Mutational analysis of a nanobody designed against a Hahella antibiotic biosynthesis monooxygenase

The target was an antibiotic biosynthesis monooxygenase from Hahella, and the sequence used may represent a single domain of it. The site combined helical surface with neighboring loops, and the binder was a nanobody (VHH) of 113 residues.

Target sequence: MIRIIIERYVDNSLEEHYETAAKRILQGAVQAPGFISGESLRDMQDSTHRVLLSTWATVQHWQQWHSSPQRHALMAELAPMLEREEKVTLLDHYD

Starting nanobody sequence: DVQLQASGGGSVQAGGSLRLSCVASQNVAELLATGWYRQVPGSQRERVALIFNGEPEYAGSVEGRFTISRDNAKNSIYLQMNNLKPEDSAVYYCRALTKRSYWGQGTQVTVSS

The predicted pose of the binder on its target:
Amino acid sequence: MIRIIIERYVDNSLEEHYETAAKRILQGAVQAPGFISGESLRDMQDSTHRVLLSTWATVQHWQQWHSSPQRHALMAELAPMLEREEKVTLLDHYD
Amino acid sequence: DVQLQASGGGSVQAGGSLRLSCVASQNVAELLATGWYRQVPGSQRERVALIFNGEPEYAGSVEGRFTISRDNAKNSIYLQMNNLKPEDSAVYYCRALTKRSYWGQGTQVTVSS
Repeated sequence: MIRIIIERYVDNSLEEHYETAAKRILQGAVQAPGFISGESLRDMQDSTHRVLLSTWATVQHWQQWHSSPQRHALMAELAPMLEREEKVTLLDHYD
Repeated sequence: DVQLQASGGGSVQAGGSLRLSCVASQNVAELLATGWYRQVPGSQRERVALIFNGEPEYAGSVEGRFTISRDNAKNSIYLQMNNLKPEDSAVYYCRALTKRSYWGQGTQVTVSS
């Protein structure tokens, strides 16, 4: 199992539209092979800062989803509402 | 690169009307979003009205008084402001959102009691 951290900074004037687009991407990820779980979190000190935590069976499953035409199309709607490019961190379990 | 030129500001008495115009250098029909924001000194810009994917939205403070529209043939975005109040006094900025955000230079609206 691996963990994925995605960090985004959302334009506050577009928050409702961001949340709609982000939900669609998550709904797609839930159906993707190898998806285990996901959480959408908000930074308590910066309401524009959003964190998505997900768990996937393997890196290959994450890469298939991340590079999929479906995710690419959904991200094209979401990315313009970000103040900067999203940051993706891949994590493995140490032990 | 999208350039935006805002105009139509001025001084009016409370209860009056103004129409703001914003001319874009590129086709406004292809924008993800376009609209109007306003700012008073010392505050953040706030959304006033937005056309997002062709659907107009308004801040609660202006709903029923302001109307956003666009004219694709003239590459222009308009804000009709009716029943103006002193709290509507601000610099009004137009915005175009494509792959990134572009802003006009602003036009001053001053509403006196």

Residues are numbered sequentially along each chain, not by an antibody scheme. At the start, nanobody residues L32 (CDR1) and L97 (CDR3) rested against target P80. In CDR2, F52 lay against target H17 and M81, and E57 hydrogen-bonded to that histidine. Framework residues Y37 and R47 hydrogen-bonded to target S13, as did R95 (CDR3), which also formed a salt bridge with target D11. All structures and outcomes reported here are computational predictions that have not been checked by experiment.

In trial 1, the CDR2 mutation N53K was predicted to strengthen binding. The asparagine had no stable contact with the target, whereas the lysine lay against target E77 and formed a salt bridge with it. This pairing apparently outweighed any repulsion from the nearby positive charge of target R24. The variant became the current lead.

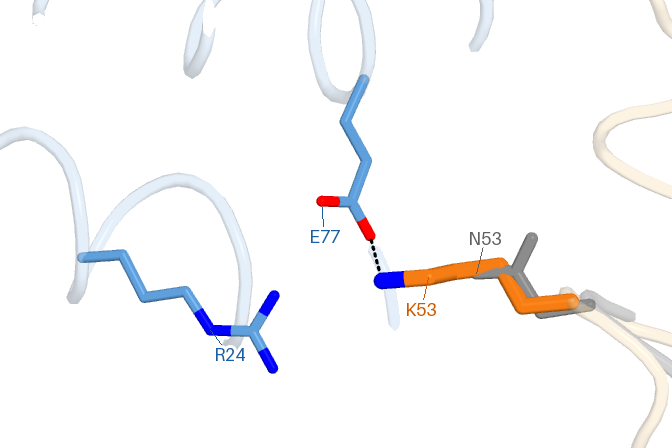
N53K is shown with target R24 and E77, with the old side chain in gray, the new one in orange and target residues in blue. Dashes in these pictures mark polar contacts in a single prediction; the text follows the consensus of the predictions, so the two can differ.

Trial 2 introduced L32D in CDR1, and predicted affinity fell sharply. The leucine had rested against target E77 and P80, but the aspartate variant could not be placed reliably on the target. A carboxylate would probably suit neither the nonpolar proline ring nor the acidic glutamate. L32 was retained.

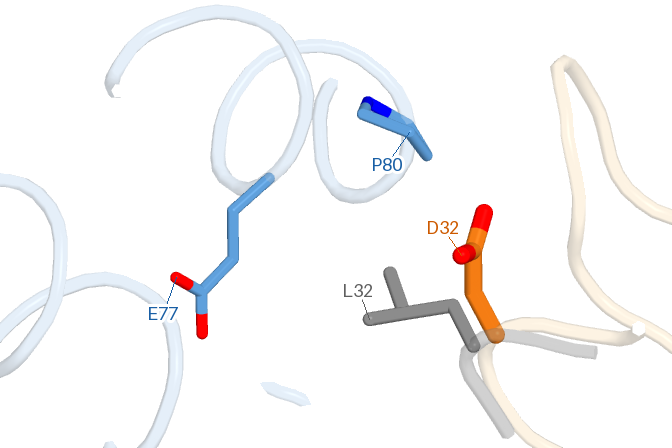
L32D is shown with target E77 and P80, with the variant superimposed on the earlier design's pose.

The CDR3 mutation R95W, in trial 3, was computed to be highly unfavorable. The arginine had provided a salt bridge to target D11 and a hydrogen bond to target S13, and no dependable binding mode emerged with tryptophan. The bulky, uncharged indole presumably could not replace a flexible cation at this polar loop, and the mutation was dropped.

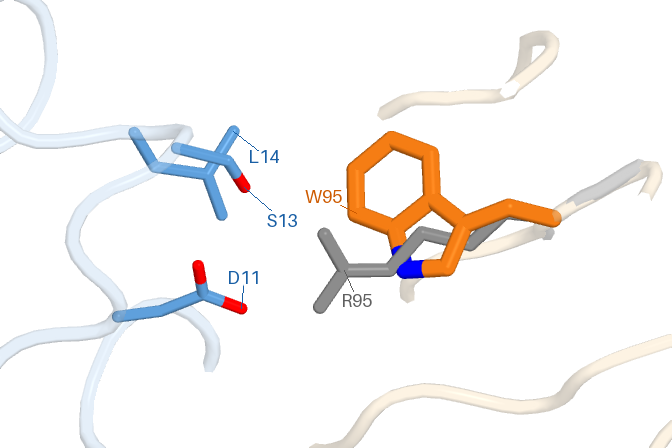
R95W is overlaid on the earlier design's pose beside target D11, S13 and L14.

In trial 4, F52Y in CDR2 left predicted affinity essentially unchanged. Tyrosine preserved the ring's contacts with target H17 and M81 and added a hydrogen bond to target E77. The new bond may only have repaid the cost of removing water from the polar groups. The current lead kept F52.

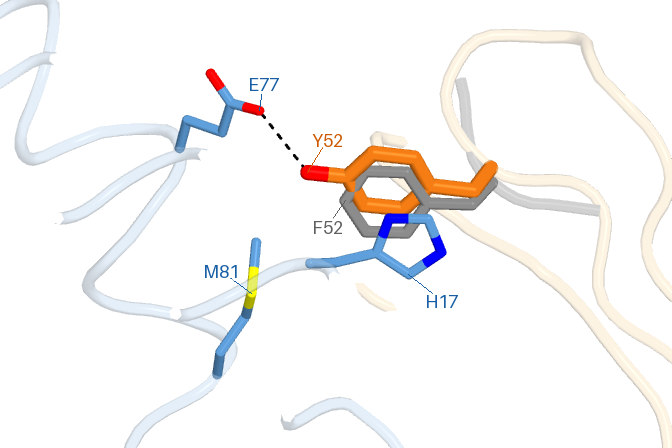
F52Y is shown with target H17, E77 and M81.

Trial 5 tested K99G in CDR3, which was about level with the current lead by the score. Lysine and glycine both only grazed target P80, suggesting that this side chain contributed little to the interface. The mutation was not adopted.

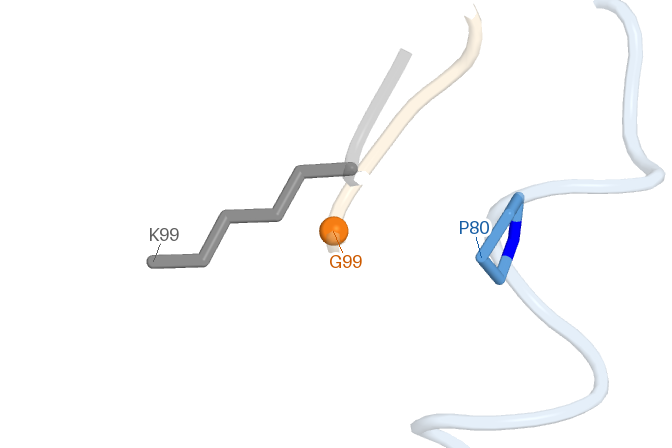
K99G is shown with target P80.

With F52L in trial 6, the nanobody was expected to be a much weaker binder. Phenylalanine had covered target H17 and M81, whereas the leucine variant had no well-defined position on the target. Because tyrosine had been tolerated, this surface seemed to need a broad aromatic ring, with hydrophobicity alone being insufficient. F52 stayed in place.

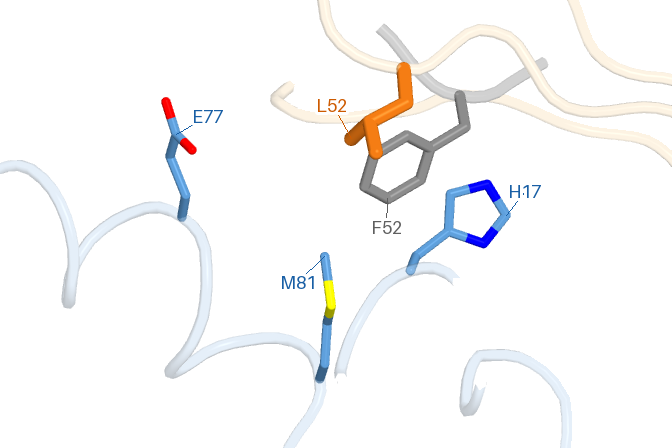
F52L is shown with target H17, E77 and M81.

Trial 7 made the mutation R95I, which was predicted to weaken binding greatly. An isoleucine side chain cannot reproduce the arginine's bonds to target D11 and S13, and the modelled complex became uncertain. Aromatic and aliphatic replacements had now fared alike, pointing to the loss of charge and hydrogen bonding as the shared cause. R95 was kept.

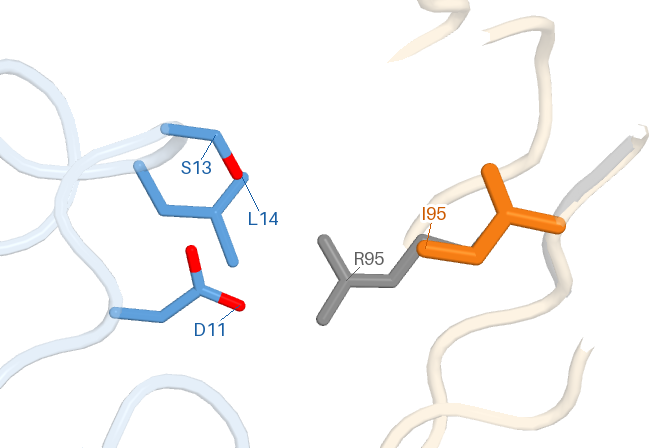
R95I is shown with target D11, S13 and L14 after superposition on the earlier design's pose.

Trial 8 combined F52L with T98V in CDR3, and the pair was far inferior by the score. The ring that had met target H17 and M81 was removed, along with a threonine that only brushed target P80, and no reliable complex was obtained. F52L alone had produced a similar result and was probably enough to explain this one. Neither mutation was carried forward.

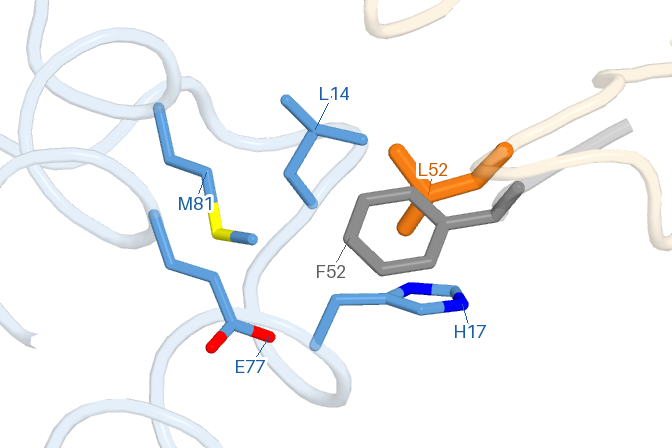
F52L from the double mutant is shown with target L14, H17, E77 and M81.

In trial 9, T98V was made alone, and predicted affinity fell. Threonine had made marginal contact with target P80, and valine made equally marginal contact with target A76 and P80. The exchange replaced a hydroxyl with a methyl group, but the contacts did not explain the decline. The current lead was unchanged.

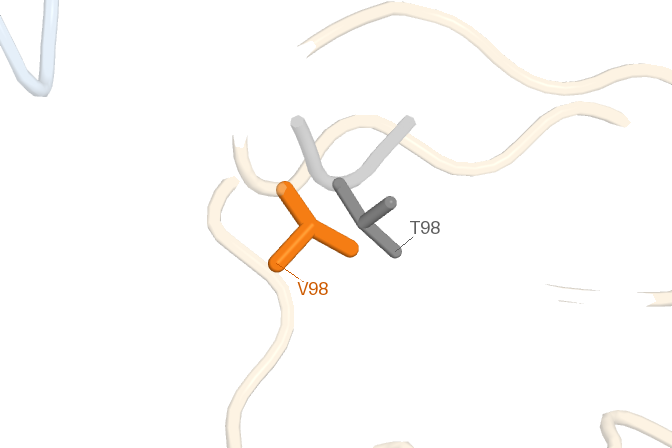
T98V is shown with no target residue close enough to be drawn.

Trial 10 paired L32Y in CDR1 with E57G in CDR2, a combination computed to be strongly unfavorable. Tyrosine kept the leucine's contact with target P80 and exchanged packing against target E77 for a hydrogen bond to its backbone. Glycine gave up the glutamate's hydrogen bond and packing with target H17. Elsewhere, nanobody L97 lost its contact with target P80, and nanobody K53 was no longer near target R24. The larger ring may have shifted the interface, or the missing bond may have loosened it, but the two effects could not be separated. Both mutations were discarded.

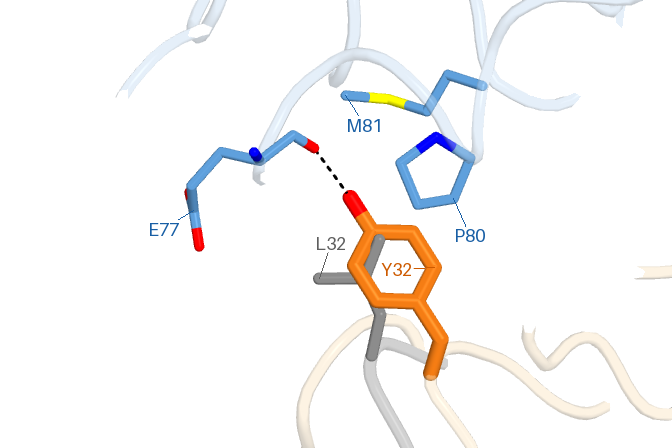
L32Y is shown with target E77, P80 and M81.

The T98Y variant of trial 11 was expected to be a stronger binder. Like the threonine before it, tyrosine only skimmed target P80, so direct contacts did not account for the gain. Threonine and tyrosine both carry a hydroxyl that valine lacks, and the ring might also have supported the CDR3 conformation, although this was conjecture. T98Y joined N53K in the current lead.

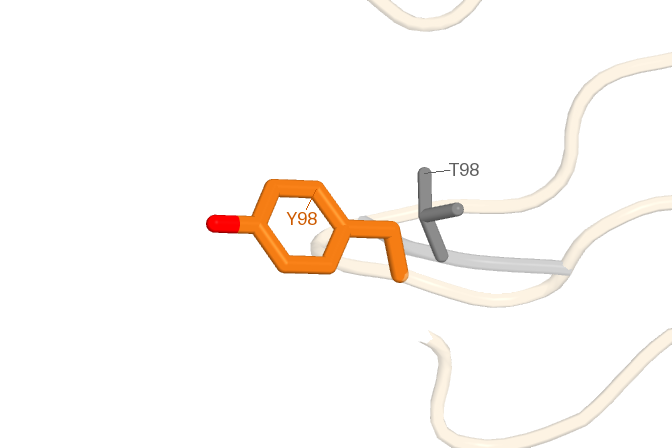
T98Y is shown without target residues, none being near enough to draw.

In trial 12, K53Y in CDR2 caused a large fall in predicted affinity. Tyrosine still lay against target E77 and removed the like-charge pairing with target R24, but it could not form the lysine's salt bridge. Since lysine also outperformed the original asparagine, a positive charge facing target E77 was probably what mattered. K53 was retained.

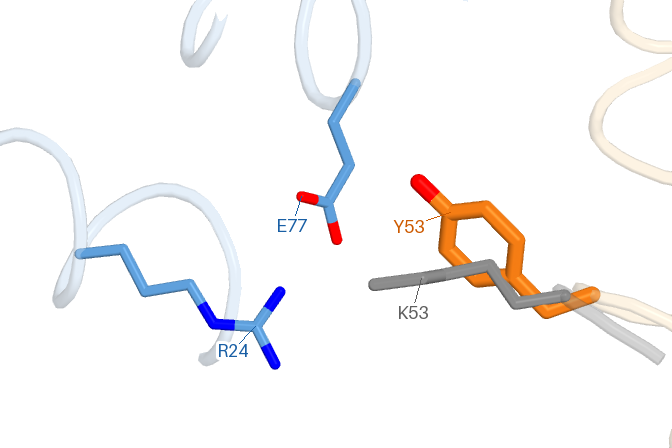
K53Y is shown with target R24 and E77.

Trial 13 introduced E57S in CDR2 and L97I in CDR3, which together were predicted to weaken binding. The short serine lost the hydrogen bond and packing with target H17. Leucine had touched both L14 and P80 of the target, whereas the differently branched isoleucine reached only L14. Either loss could have been responsible, and both had also occurred in trial 10. The pair was not kept.

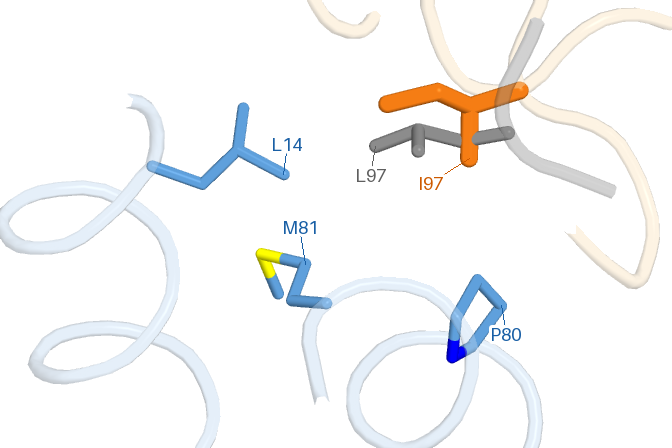
L97I is shown with target L14, P80 and M81.

The CDR3 mutation K99R, in trial 14, was computed to be roughly neutral. Arginine conserved the positive charge and, like lysine, made only glancing contact with target A79 and P80. Together with the glycine result, this suggested a tolerant position at the edge of the site. The current lead remained as it was.

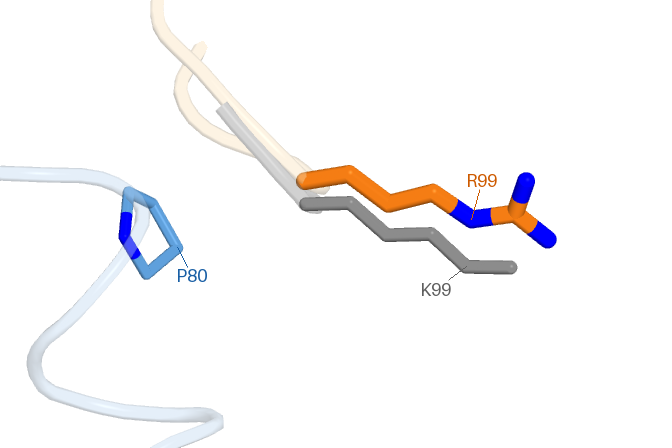
K99R is shown with target P80.

Trial 15 combined L31F and A33G in CDR1, and the variant was superior by the score. Neither position made a lasting contact with the target before or after mutation. Elsewhere, however, nanobody R47 gained packing against target S13, R95 gained a salt bridge to target E83, and L97 reached target M81. The mutations flanked nanobody L32 and may have acted indirectly, adjusting the loop and the seating of the binder. Neither could be credited individually, and both entered the current lead.

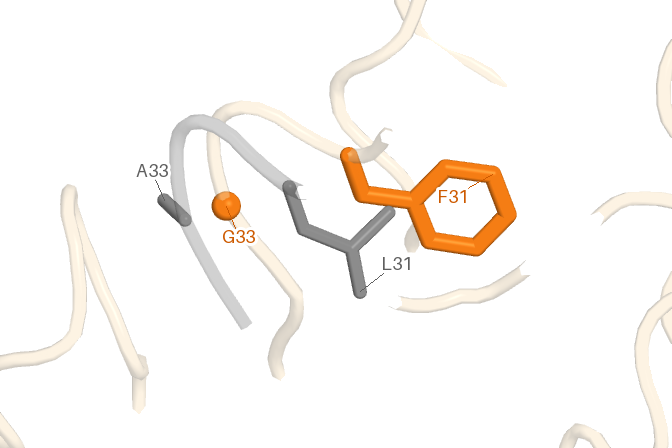
L31F and A33G are shown with no target residue near enough to be included.

In trial 16, K99R and R100I were made together in CDR3, and predicted affinity rose. Position 99 still only brushed target A79 and P80. At position 100, the arginine's hydrogen bond to the backbone of target E83 gave way to isoleucine packing against target R84 and E85, presumably on the nonpolar portions of these charged residues. Nanobody L97 meanwhile lost its contact with target M81. K99R alone had made little difference in an earlier background, so R100I was the likelier source of the gain, although it was not tested separately. Both mutations were kept.

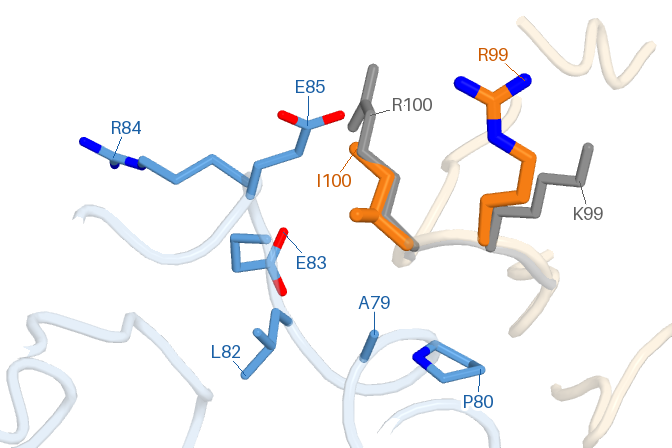
R100I and K99R are shown with target A79, P80, L82, E83, R84 and E85.

The best design overall carried L31F, A33G, N53K, T98Y, K99R and R100I. It was expected to be a much stronger binder than the starting nanobody, and its interface was modelled with confidence.

Final nanobody sequence: DVQLQASGGGSVQAGGSLRLSCVASQNVAEFLGTGWYRQVPGSQRERVALIFKGEPEYAGSVEGRFTISRDNAKNSIYLQMNNLKPEDSAVYYCRALYRISYWGQGTQVTVSS

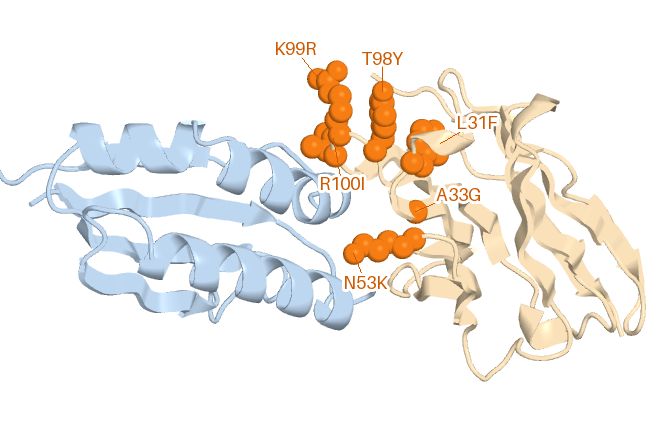
The final complex is shown with the target in pale blue, the nanobody in pale orange and the side chains that differ from the start as orange spheres.

Taken together, the predictions favored a binder that covered the nonpolar residues of this site and met its acidic residues with positive charge. The best-supported choices were arginine at 95 for target D11, S13 and E83, lysine at 53 for target E77, an aromatic ring at 52 for target H17 and M81, and leucine at 32 for target P80. Glutamate at 57, facing target H17, and leucine at 97, spanning target L14 and P80, also appeared preferable, although they were changed only in pairs. The final model had further hydrogen bonds at untested positions, from nanobody Y37 and R47 to target S13, from W103 to target E83, and from the S101 backbone to that of target P80 and L82.

At the periphery, the predictions favored tyrosine at 98, the F31 and G33 pair, and probably isoleucine at 100 against target R84 and E85, while position 99 tolerated glycine, lysine or arginine. They disfavored an acid at 32, uncharged residues at 53 or 95, loss of the ring at 52, valine at 98, and combinations that gave up contacts with target H17 and P80.